Side-chain recognition between an antibody Fv and the 10 kDa chaperonin

The target was the 10 kDa chaperonin: MNFQPLNNLVLIDVEQKTEDKTKGGIIMTNVAKPDEGIAVAVGLGLKTPKGTRIPMTVKQGDKVKFTYHSVREIKVDNKTYYLTPETEIQGIIE

The starting antibody Fv was: VH: QVQLQQSGAELVKPGASVKISCKASGYTFSKYFTNWVKQRPGKGLEWIGQILAEAPFTNYNGKFKGKATLTADKSSSTAYMQFSSLTSEDSAVYFCARQDKKLQNGLTYWGQGTTLTVSS VL: DIQMTQTTSSLSASLGDRVSISCRASQDIDDYLNWYQQKPDGTVKLLIHYAEELESGVPSRFSGSGFGTDYSLTITNLEQEDIATYFCQQISSFSMTFGAGTKLEIK

Predicted starting complex, target first:
């Protein structure tokens, strides 16, 4: 993977929808917006004005719950991920 | 207790392929990254890549992309590393190691190592 | 990729001595640096994470220091069990890299 989140950003891998089919093979519906995923990459943390890093709470590999409206979709190596600040992550799912 | 048990030593010819295994016990294998590290004498340690079985997700050192393939089997809690087109430069000890979430991605538990010898 | 340089490949010291092992990164790594000990039998142990945080069970005679690109592992009161090779590792990017190692021998 060729993407390093900056600051307190988190790259989230969600199960990617490729297609939603009904019985009969017709693509019909809006797919529910995802709100869970795996933090596959995390930033180093924000710097304080004195230059000290604030460590991330979310760690690489954590399953997270997030607010859909606050994320950006980004494409890395032909796969779509979500990118959002740690402040927009609601919790870590154990 | 956390344990990583690697498959035994391999002696192979140039151009062959090999698959090294790393069986995990004592923790939920699929929820932690398993990392692979190469050690040649005098060359130190080289990170090869990592796999998270739950996603699944892999990340590779660019030097090993296309050379090494990481896979995992959740049901047997086993990570695998396969090399292709082996050369003498691939002769090394290979380690698997579990990445700890609490310790800023420290590699806290290591397998015993698997010696790979590529000879003509 | 970030290169990690340990310029001293081997180091010889006496029991009870103080030694320091240097590690330099090719760019600022913001204290995202670990130290590992590899015993002669090949077993590897994490000693220090985040430049200076001692792992549980590691003797207090081990310490880490540094900032930016320059880091050190210091061992005081050298004991026989400290015979090992010591590696630094940067974790400021996903493409982790290690130094070439410094072998410690006790004369």
């Amino acid at each position: 993977m060729n993407f390093q989140p900056l600051n307190n950003l988190v790259l989230i891998d969600v199960e990617q929808k490729t297609e939603d089919k009904t019985k009969g093979g017709i693509i019909m519906t809006n797919v529910a917006k995802p709100d869970e995923g795996i933090a596959v990459a995390v930033g180093l943390g924000l710097k304080t004005p004195k230059g000290t890093r604030i460590p991330m709470t979310v760690k690489q590999g954590d399953k997270v719950k997030f607010t859909y409206h606050s994320v950006r979709e980004i494409k890395v190596d032909n796969k779509t991920y979500y990118l959002t600040p740690e402040t927009e992550i609601q919790g870590i799912i154990e | 207790q956390v344990q990583l048990q690697q498959s035994g030593a391999e002696l192979v010819k140039p151009g062959a392929s090999v698959k090294i295994s790393c069986k995990a016990s004592g923790y939920t294998f699929s929820k932690y990254f398993t990392n692979w590290v190469k050690q040649r004498p005098g060359k130190g340690l080289e990170w090869i890549g990592q796999i998270l079985a739950e996603a699944p997700f892999t990340n590779y050192n660019g030097k090993f992309k296309g050379k090494a393939t990481l896979t995992a089997d959740k049901s047997s809690s086993t990570a695998y590393m396969q090399f292709s087109s082996l050369t003498s430069e691939d002769s090394a000890v290979y380690f698997c190691a579990r990445q700890d979430k609490k310790l800023q991605n420290g590699l806290t538990y290591w397998g015993q190592g698997t010696t790979l010898t590529v000879s003509s | 990729d970030i290169q990690m340089t340990q310029t001293t490949s081997s180091l010889s010291a006496s029991l009870g001595d103080r030694v320091s092992i240097s590690c330099r990164a090719s760019q600022d790594i913001d204290d995202y640096l670990n130290w590992y000990q590899q015993k002669p039998d090949g077993t590897v142990k994490l000693l220090i994470h985040y430049a200076e945080e001692l792992e549980s069970g590691v003797p207090s005679r081990f310490s880490g220091s540094g900032f930016g690109t320059d880091y050190s592992l210091t061992i005081t009161n050298l004991e026989q069990e400290d015979i090992a090779t010591y590696f630094c590792q940067q974790i400021s990017s996903f493409s982790m890299t290690f130094g070439a190692g410094t072998k410690l021998e006790i004369k």

The site combined strand residues of the target, including Asp13, Ile38, Val40 and Lys63, with loops bearing Gln4, Leu44, Arg53 and Gln60. Antibody residues are marked VH or VL and numbered sequentially along each chain; unmarked residues belong to the target. At the start, VH Gln50 and VH Gln99 hydrogen-bonded to Gln60, VH Phe33 lay against it, and VL Asp30 formed salt bridges with Lys47 and Arg53.

All structures and binding outcomes here were computed, not measured. Each mutant was made from the best design so far, called the parent sequence.

The first mutant changed VH Glu54 to Arg, VH Ala55 to Val and VH Pro56 to Ala in CDR-H2. The glutamate had only grazed Ile38 and Lys63, and the other two had grazed Asp13. This variant was predicted to bind better and became the parent sequence. The arginine formed a salt bridge with Glu15 and lay against Ile38, the valine met Asp13, Glu15 and Ile38, and the alanine made no lasting contact. Fuller coverage of Ile38 and its acidic surroundings probably helped.

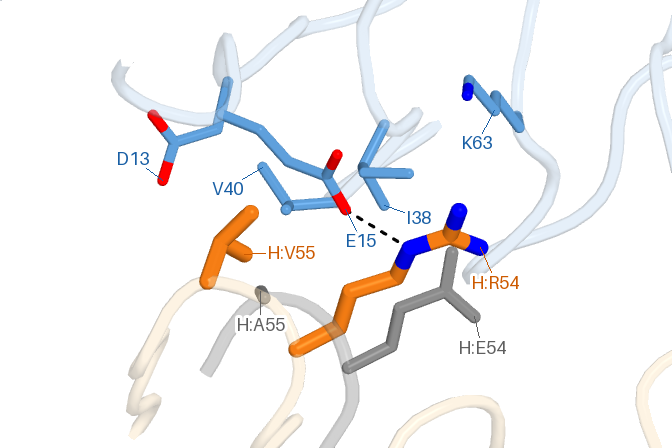
VH Glu54 to Arg and VH Ala55 to Val near Asp13, Glu15 and Ile38, with old side chains gray, new ones orange and target residues blue. In every panel, a dashed line is a polar contact in that particular model; the text follows the consensus of the predictions, so the two can differ.

Next came VL Tyr32 to Phe, VL Ile91 to Val and VL Phe94 to Leu. The tyrosine had hydrogen-bonded to the backbone of Leu44, which the isoleucine brushed, and VL Phe94 had covered Asn2, Phe3 and Gln4. Predicted binding went up, and all three substitutions were carried forward. VL Phe32 gave up the hydrogen bond but rested on Leu44 and Arg53, while VL Leu94 kept a backbone hydrogen bond to Gln4. A plain ring may have suited the hydrocarbon portions of Leu44 and Arg53, although its contribution was not isolated.

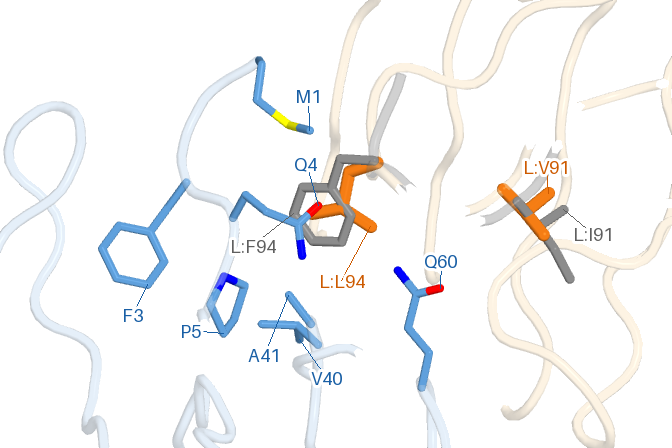
VL Phe94 to Leu and VL Ile91 to Val, with Phe3, Gln4 and Ala41.

Another mutant combined VH Arg54 to Tyr, VH Val55 to His and VH Phe57 to Tyr. In the parent sequence, the arginine now touched Ile38 and Lys63 and paired with Glu94, the valine met Asp13 and Ile38, and the phenylalanine lay on Val40 and Tyr81. The modelled antibody held the target far more loosely. The Glu94 salt bridge disappeared, although the histidine hydrogen-bonded to Asp13. Three polar rings may have fitted poorly against these strands.

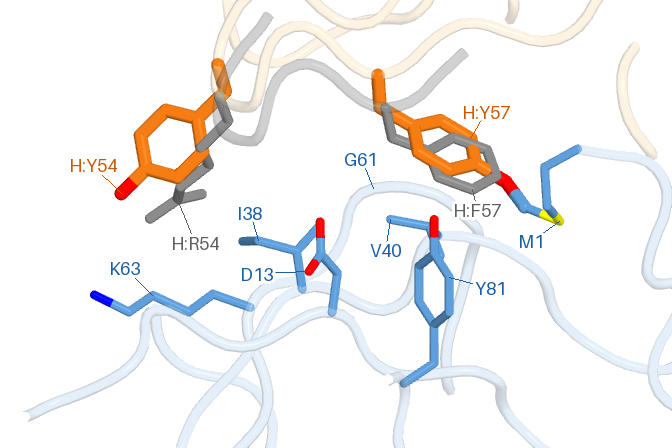
VH Arg54 to Tyr and VH Phe57 to Tyr, with Ile38, Val40 and Tyr81.

VH Asn59 to Ser and VL Ser93 to Ala altered residues that skimmed the target's N-terminus, while VH Lys101 to Ser replaced one that touched Lys59 and paired with Asp62. This mutant was expected to stick about as well as the parent sequence, which was retained. VH Ser59 hydrogen-bonded to Met1 and Asn2, and both VH Ser101 and VH Asn105 to Gln60, perhaps offsetting the lost salt bridge.

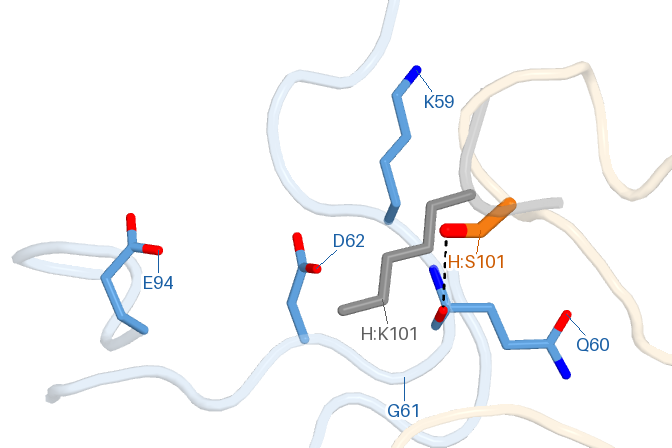
VH Lys101 to Ser beside Lys59, Gln60 and Asp62.

VH Phe33 to Met, VH Val55 to Tyr and VH Phe57 to Ser changed the side chains lying on Gln60, on Asp13 and Ile38, and on Val40 and Tyr81, respectively. The variant was predicted to bind far worse. The methionine still met Gln60 and the tyrosine reached Val14, Gly37 and Ile38, but the serine hydrogen-bonded to Asp13 and left Val40 and Tyr81. Uncovering that hydrophobic patch was one likely cost.

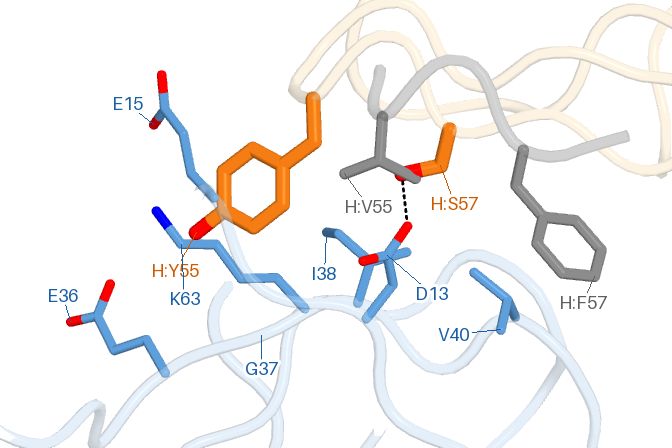
VH Val55 to Tyr and VH Phe57 to Ser, with Asp13, Ile38 and Val40.

The ring on Val40 and Tyr81 was varied again by VH Phe57 to His, together with VL Ser92 to Asp and VL Ser95 to Ile. The first serine had grazed Leu44, and the second had no stable contact. Computed binding fell sharply. The histidine reached Met1, Val40 and Tyr81, while the new VL residues made only glancing contacts. The patch thus stayed covered, suggesting that the polarity of the ring might matter as well.

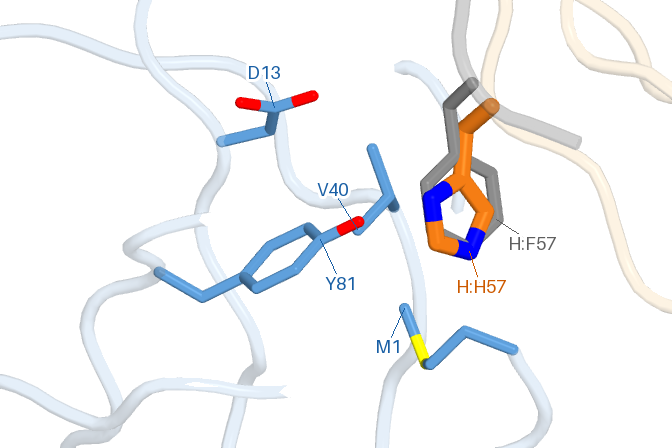
VH Phe57 to His beside Met1, Val40 and Tyr81.

VH Arg54 to Tyr, VL Phe32 to Leu and VL Ser92 to Leu replaced the partner of Glu94, the ring on Leu44 and Arg53, and the serine near Leu44. The predicted hold was much looser than that of the parent sequence. VL Leu92 settled on Leu44, but VL Leu32 made no lasting contact, and the salt bridges to Glu94 and Lys47 were lost. Leucine probably lacked the reach and flat face of the ring it replaced.

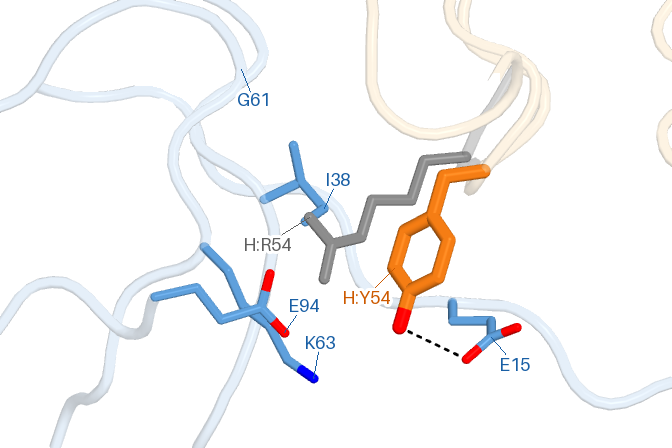
VH Arg54 to Tyr, with Ile38, Lys63 and Glu94.

The next mutant carried VH Arg54 to Leu and VH Val55 to Asp, both at residues lying on Ile38, and VL Leu94 to Ile at the Gln4 contact. It was expected to stick far worse than the parent sequence. The isoleucine preserved the interactions with Gln4, but the Glu94 pairing was gone and the new aspartate sat close to Asp13. Repulsion between those two carboxylates was a plausible cause.

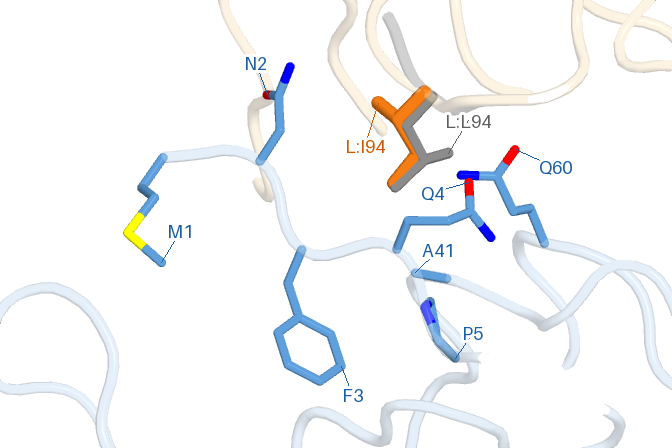
VL Leu94 to Ile beside Asn2, Phe3 and Gln4.

VH Arg54 to Glu and VL Phe32 to Tyr restored two starting residues, alongside VH Lys101 to Arg. The outgoing side chains had contacted Glu94, Arg53 and Asp62, respectively. This variant bound worse in the prediction. VH Arg101 kept the Asp62 salt bridge and the tyrosine regained its bond to the Leu44 backbone, but the bridges to Glu94 and Lys47 vanished. The reversions probably undid part of the earlier gains.

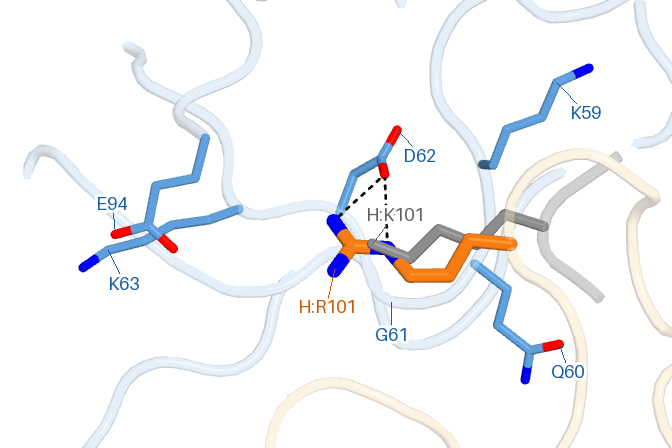
VH Lys101 to Arg beside Lys59 and Asp62.

VH Gln50 to His, VL Asp30 to Trp and VL Ser92 to Leu altered a hydrogen-bond partner of Gln60, the carboxylate paired with Lys47 and Arg53, and a slight contact with Leu44. Predicted binding dropped steeply. The tryptophan lay on Arg53 and the leucine on Leu44, while the histidine lost touch with the target. The added packing apparently could not repay the loss of polar interactions in both chains.

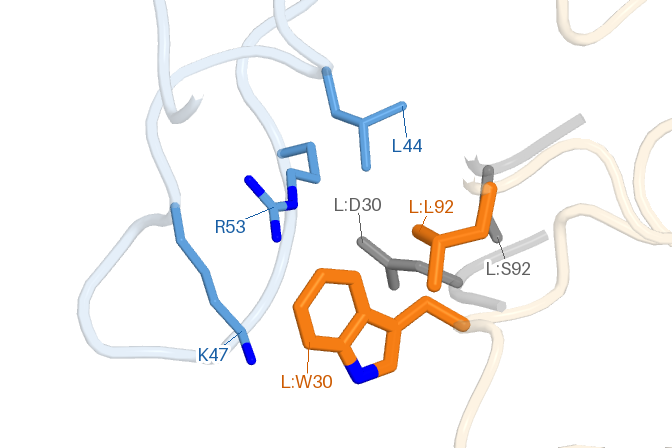
VL Asp30 to Trp and VL Ser92 to Leu, with Leu44, Lys47 and Arg53.

The same salt-bridging residue was changed by VL Asp30 to Gly, with VH Lys102 to Ile and VL Ser95 to Asn at positions lacking stable contacts. The modelled antibody held on far more loosely than the parent sequence. Neither the glycine nor the asparagine engaged the target, and the isoleucine only brushed Lys59. Removing the side chain that faced Lys47 and Arg53 was the likeliest explanation.

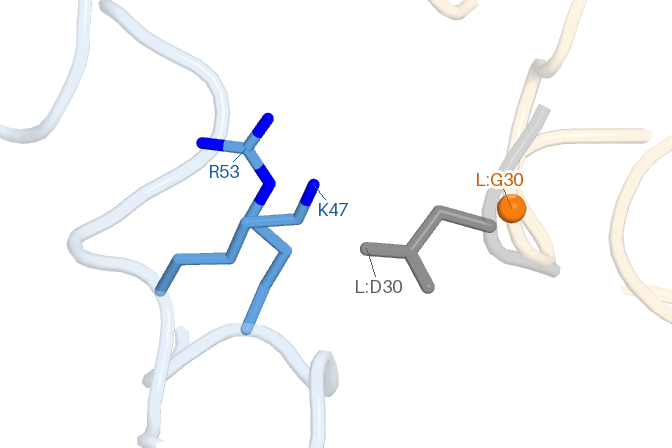
VL Asp30 to Gly, with Lys47 and Arg53.

VL Asp30 to Tyr was then combined with VH Lys101 to Ser and VL Leu94 to Phe, changing the partners of Lys47 and Arg53, of Asp62, and of Gln4. This mutant was predicted to stick about as well as the parent sequence and was not adopted. The tyrosine lay across Leu44 and Arg53, the new phenylalanine met Asn2 and Gln4, and VH Asn105 hydrogen-bonded to Gln60. In this combination, other contacts seemed able to stand in for the salt bridges.

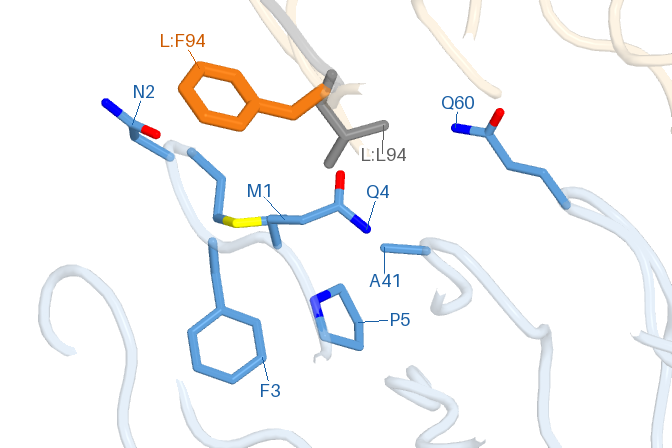
VL Leu94 to Phe beside Asn2, Phe3 and Gln4.

VH Arg54 to Gln replaced the residue touching Ile38, Lys63 and Glu94, while VH Lys102 to Ser and VL Ser95 to Gln changed two without steady partners. The variant was computed to bind about equally, so the parent sequence stood. VH Gln54 stayed on Ile38, and VL Gln95 reached Asn2. The Glu94 salt bridge therefore appeared dispensable when a flexible, neutral polar side chain took over, though the Asn2 contact may have compensated.

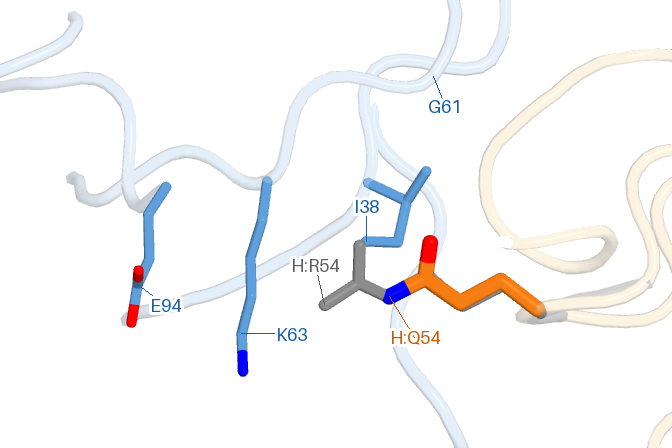
VH Arg54 to Gln, with Ile38, Lys63 and Glu94.

VH Phe57 to Trp enlarged the ring on Val40 and Tyr81, accompanied by VH Thr58 to Asn and VH Gln104 to Trp at positions with no regular contact. Predicted binding stayed roughly flat, and the substitutions were not kept. VH Trp57 covered Met1 and Val40 and hydrogen-bonded to Tyr81, while VH Trp104 reached Leu44. The Val40 patch seemed to tolerate a larger, mostly hydrophobic ring.

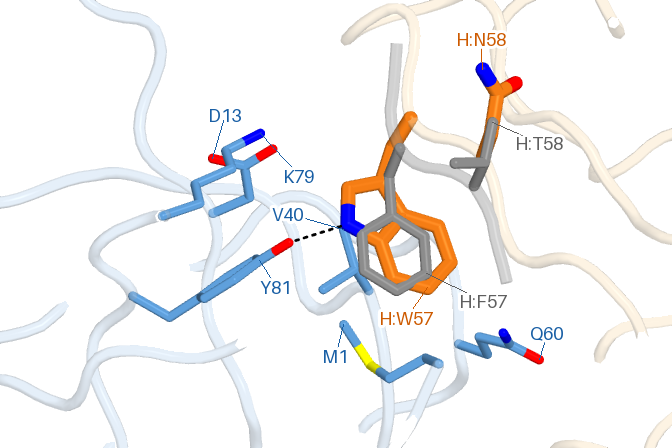
VH Phe57 to Trp and VH Thr58 to Asn, with Met1, Val40 and Tyr81.

VH Phe33 to Ile, VH Lys101 to Leu and VL Leu94 to Val changed the residues against Gln60, against Lys59 and Asp62, and against Gln4. The computed hold was far looser than that of the parent sequence. The isoleucine still touched Gln60 and the valine kept the backbone bond to Gln4, but the Asp62 bridge and the bond from VH Gln50 to Gln60 were lost. The aromatic ring may have helped position Gln60 for hydrogen bonding.

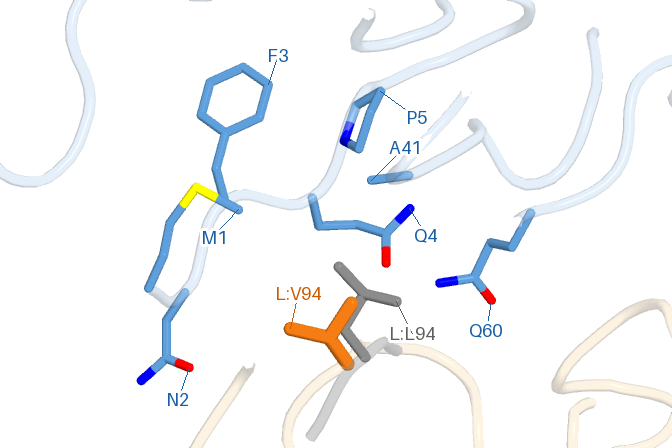
VL Leu94 to Val beside Asn2 and Gln4.

Another mutant joined VH Leu52 to Phe, VH Lys101 to Ser and VL Asp31 to Lys. The leucine had skimmed Ile38, Val40 and Gly61, VH Lys101 had met Lys59 and Asp62, and the aspartate had no stable contact. This antibody was predicted to stick better and became the parent sequence. VH Phe52 rested on Ile38 and Gly61, and VH Asn105 hydrogen-bonded to Gln60, although the bridges to Asp62 and Lys47 were lost. Glycine leaves its backbone open to a flat ring, and the serine had already appeared in two neutral mutants, so the phenylalanine was a likely contributor. An indirect effect of VL Lys31, which had no steady partner, remained possible.

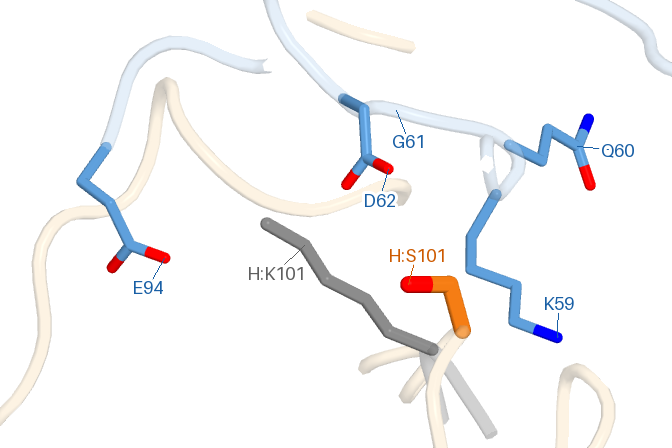
VH Lys101 to Ser, with Lys59, Gln60 and Asp62.

VH Ser101 to Pro, VH Asn105 to Asp and VL Ser92 to Thr followed. The old residues had, respectively, touched Lys59, hydrogen-bonded to Gln60, and grazed Gln4 and Leu44. This variant was expected to bind worse. The proline and threonine preserved their predecessors' contacts, but the aspartate scarcely reached Gln60. The missing hydrogen bond probably mattered, and proline may also have constrained CDR-H3.

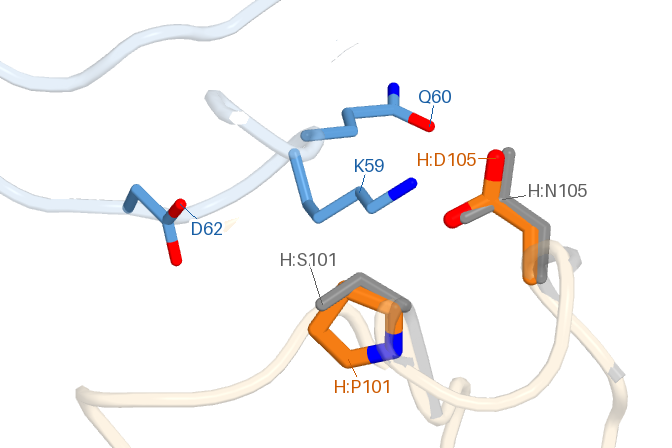
VH Ser101 to Pro and VH Asn105 to Asp, with Lys59, Gln60 and Asp62.

VH Phe33 to Gly, VH Phe52 to Lys and VH Ser101 to Gly replaced the ring on Val40 and Gln60, the ring on Ile38 and Gly61, and the contact with Lys59. Predicted binding went down greatly. The mutant could not be placed reliably on the target, so no contacts could explain the result, though losing two central aromatic side chains was a plausible cause.

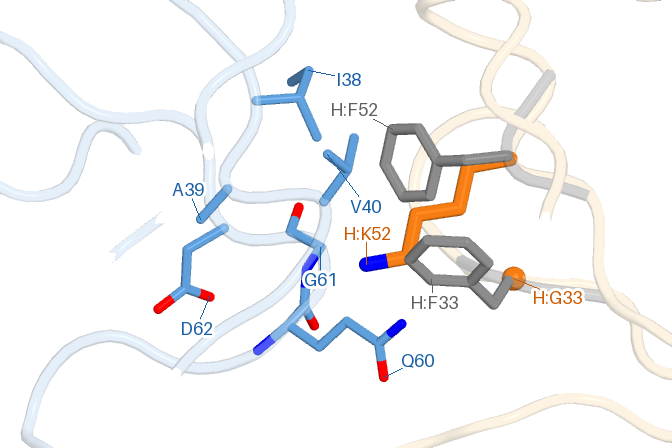
VH Phe52 to Lys and VH Phe33 to Gly, laid onto the pose of the parent sequence, with Ile38, Val40, Gln60 and Gly61.

The best design overall was the mutant that introduced VH Phe52: VH: QVQLQQSGAELVKPGASVKISCKASGYTFSKYFTNWVKQRPGKGLEWIGQIFARVAFTNYNGKFKGKATLTADKSSSTAYMQFSSLTSEDSAVYFCARQDSKLQNGLTYWGQGTTLTVSS VL: DIQMTQTTSSLSASLGDRVSISCRASQDIDKFLNWYQQKPDGTVKLLIHYAEELESGVPSRFSGSGFGTDYSLTITNLEQEDIATYFCQQVSSLSMTFGAGTKLEIK

It differed from the start by VH Phe52, VH Arg54, VH Val55, VH Ala56 and VH Ser101, and by VL Lys31, VL Phe32, VL Val91 and VL Leu94. Its interface was modelled with confidence, and it was predicted to bind far better than the starting antibody.

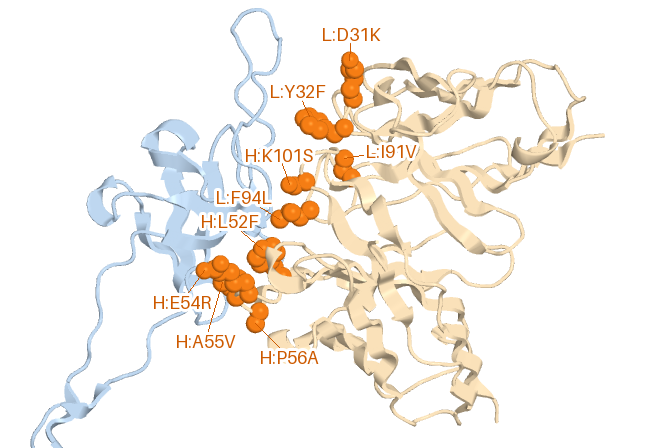
The whole final complex, with the target pale blue, the antibody pale orange and side chains that differ from the start as orange spheres.

Because substitutions came in groups, the preferences of single positions remained inferences. The predictions favored hydrophobic rings over Ile38, Val40, Gly61 and Tyr81, supplied by VH Phe33, VH Phe52 and VH Phe57, with tryptophan tolerated at the last. They favored neutral amides around Gln60, from VH Gln50, VH Gln99 and VH Asn105. Beside Ile38 they preferred a compact valine at VH 55 and a flexible arginine or glutamine at VH 54, while serine sufficed at VH 101. On the VL side they favored VL Phe32 against Leu44 and Arg53, aspartate or possibly tyrosine at VL 30 facing Arg53, and VL Leu94 with its backbone bonded to Gln4.

The predictions disfavored designs that removed the central rings, made VH 57 smaller or gave it a hydroxyl, placed an acid or a bulky ring at VH 54 or VH 55, stripped the side chain from VL 30, or broke hydrogen bonds to Gln60. The salt bridges to Lys47, Asp62 and Glu94 were all absent from the best design, which suggested that close packing and well-placed partners for Gln60 counted for more in predicted binding.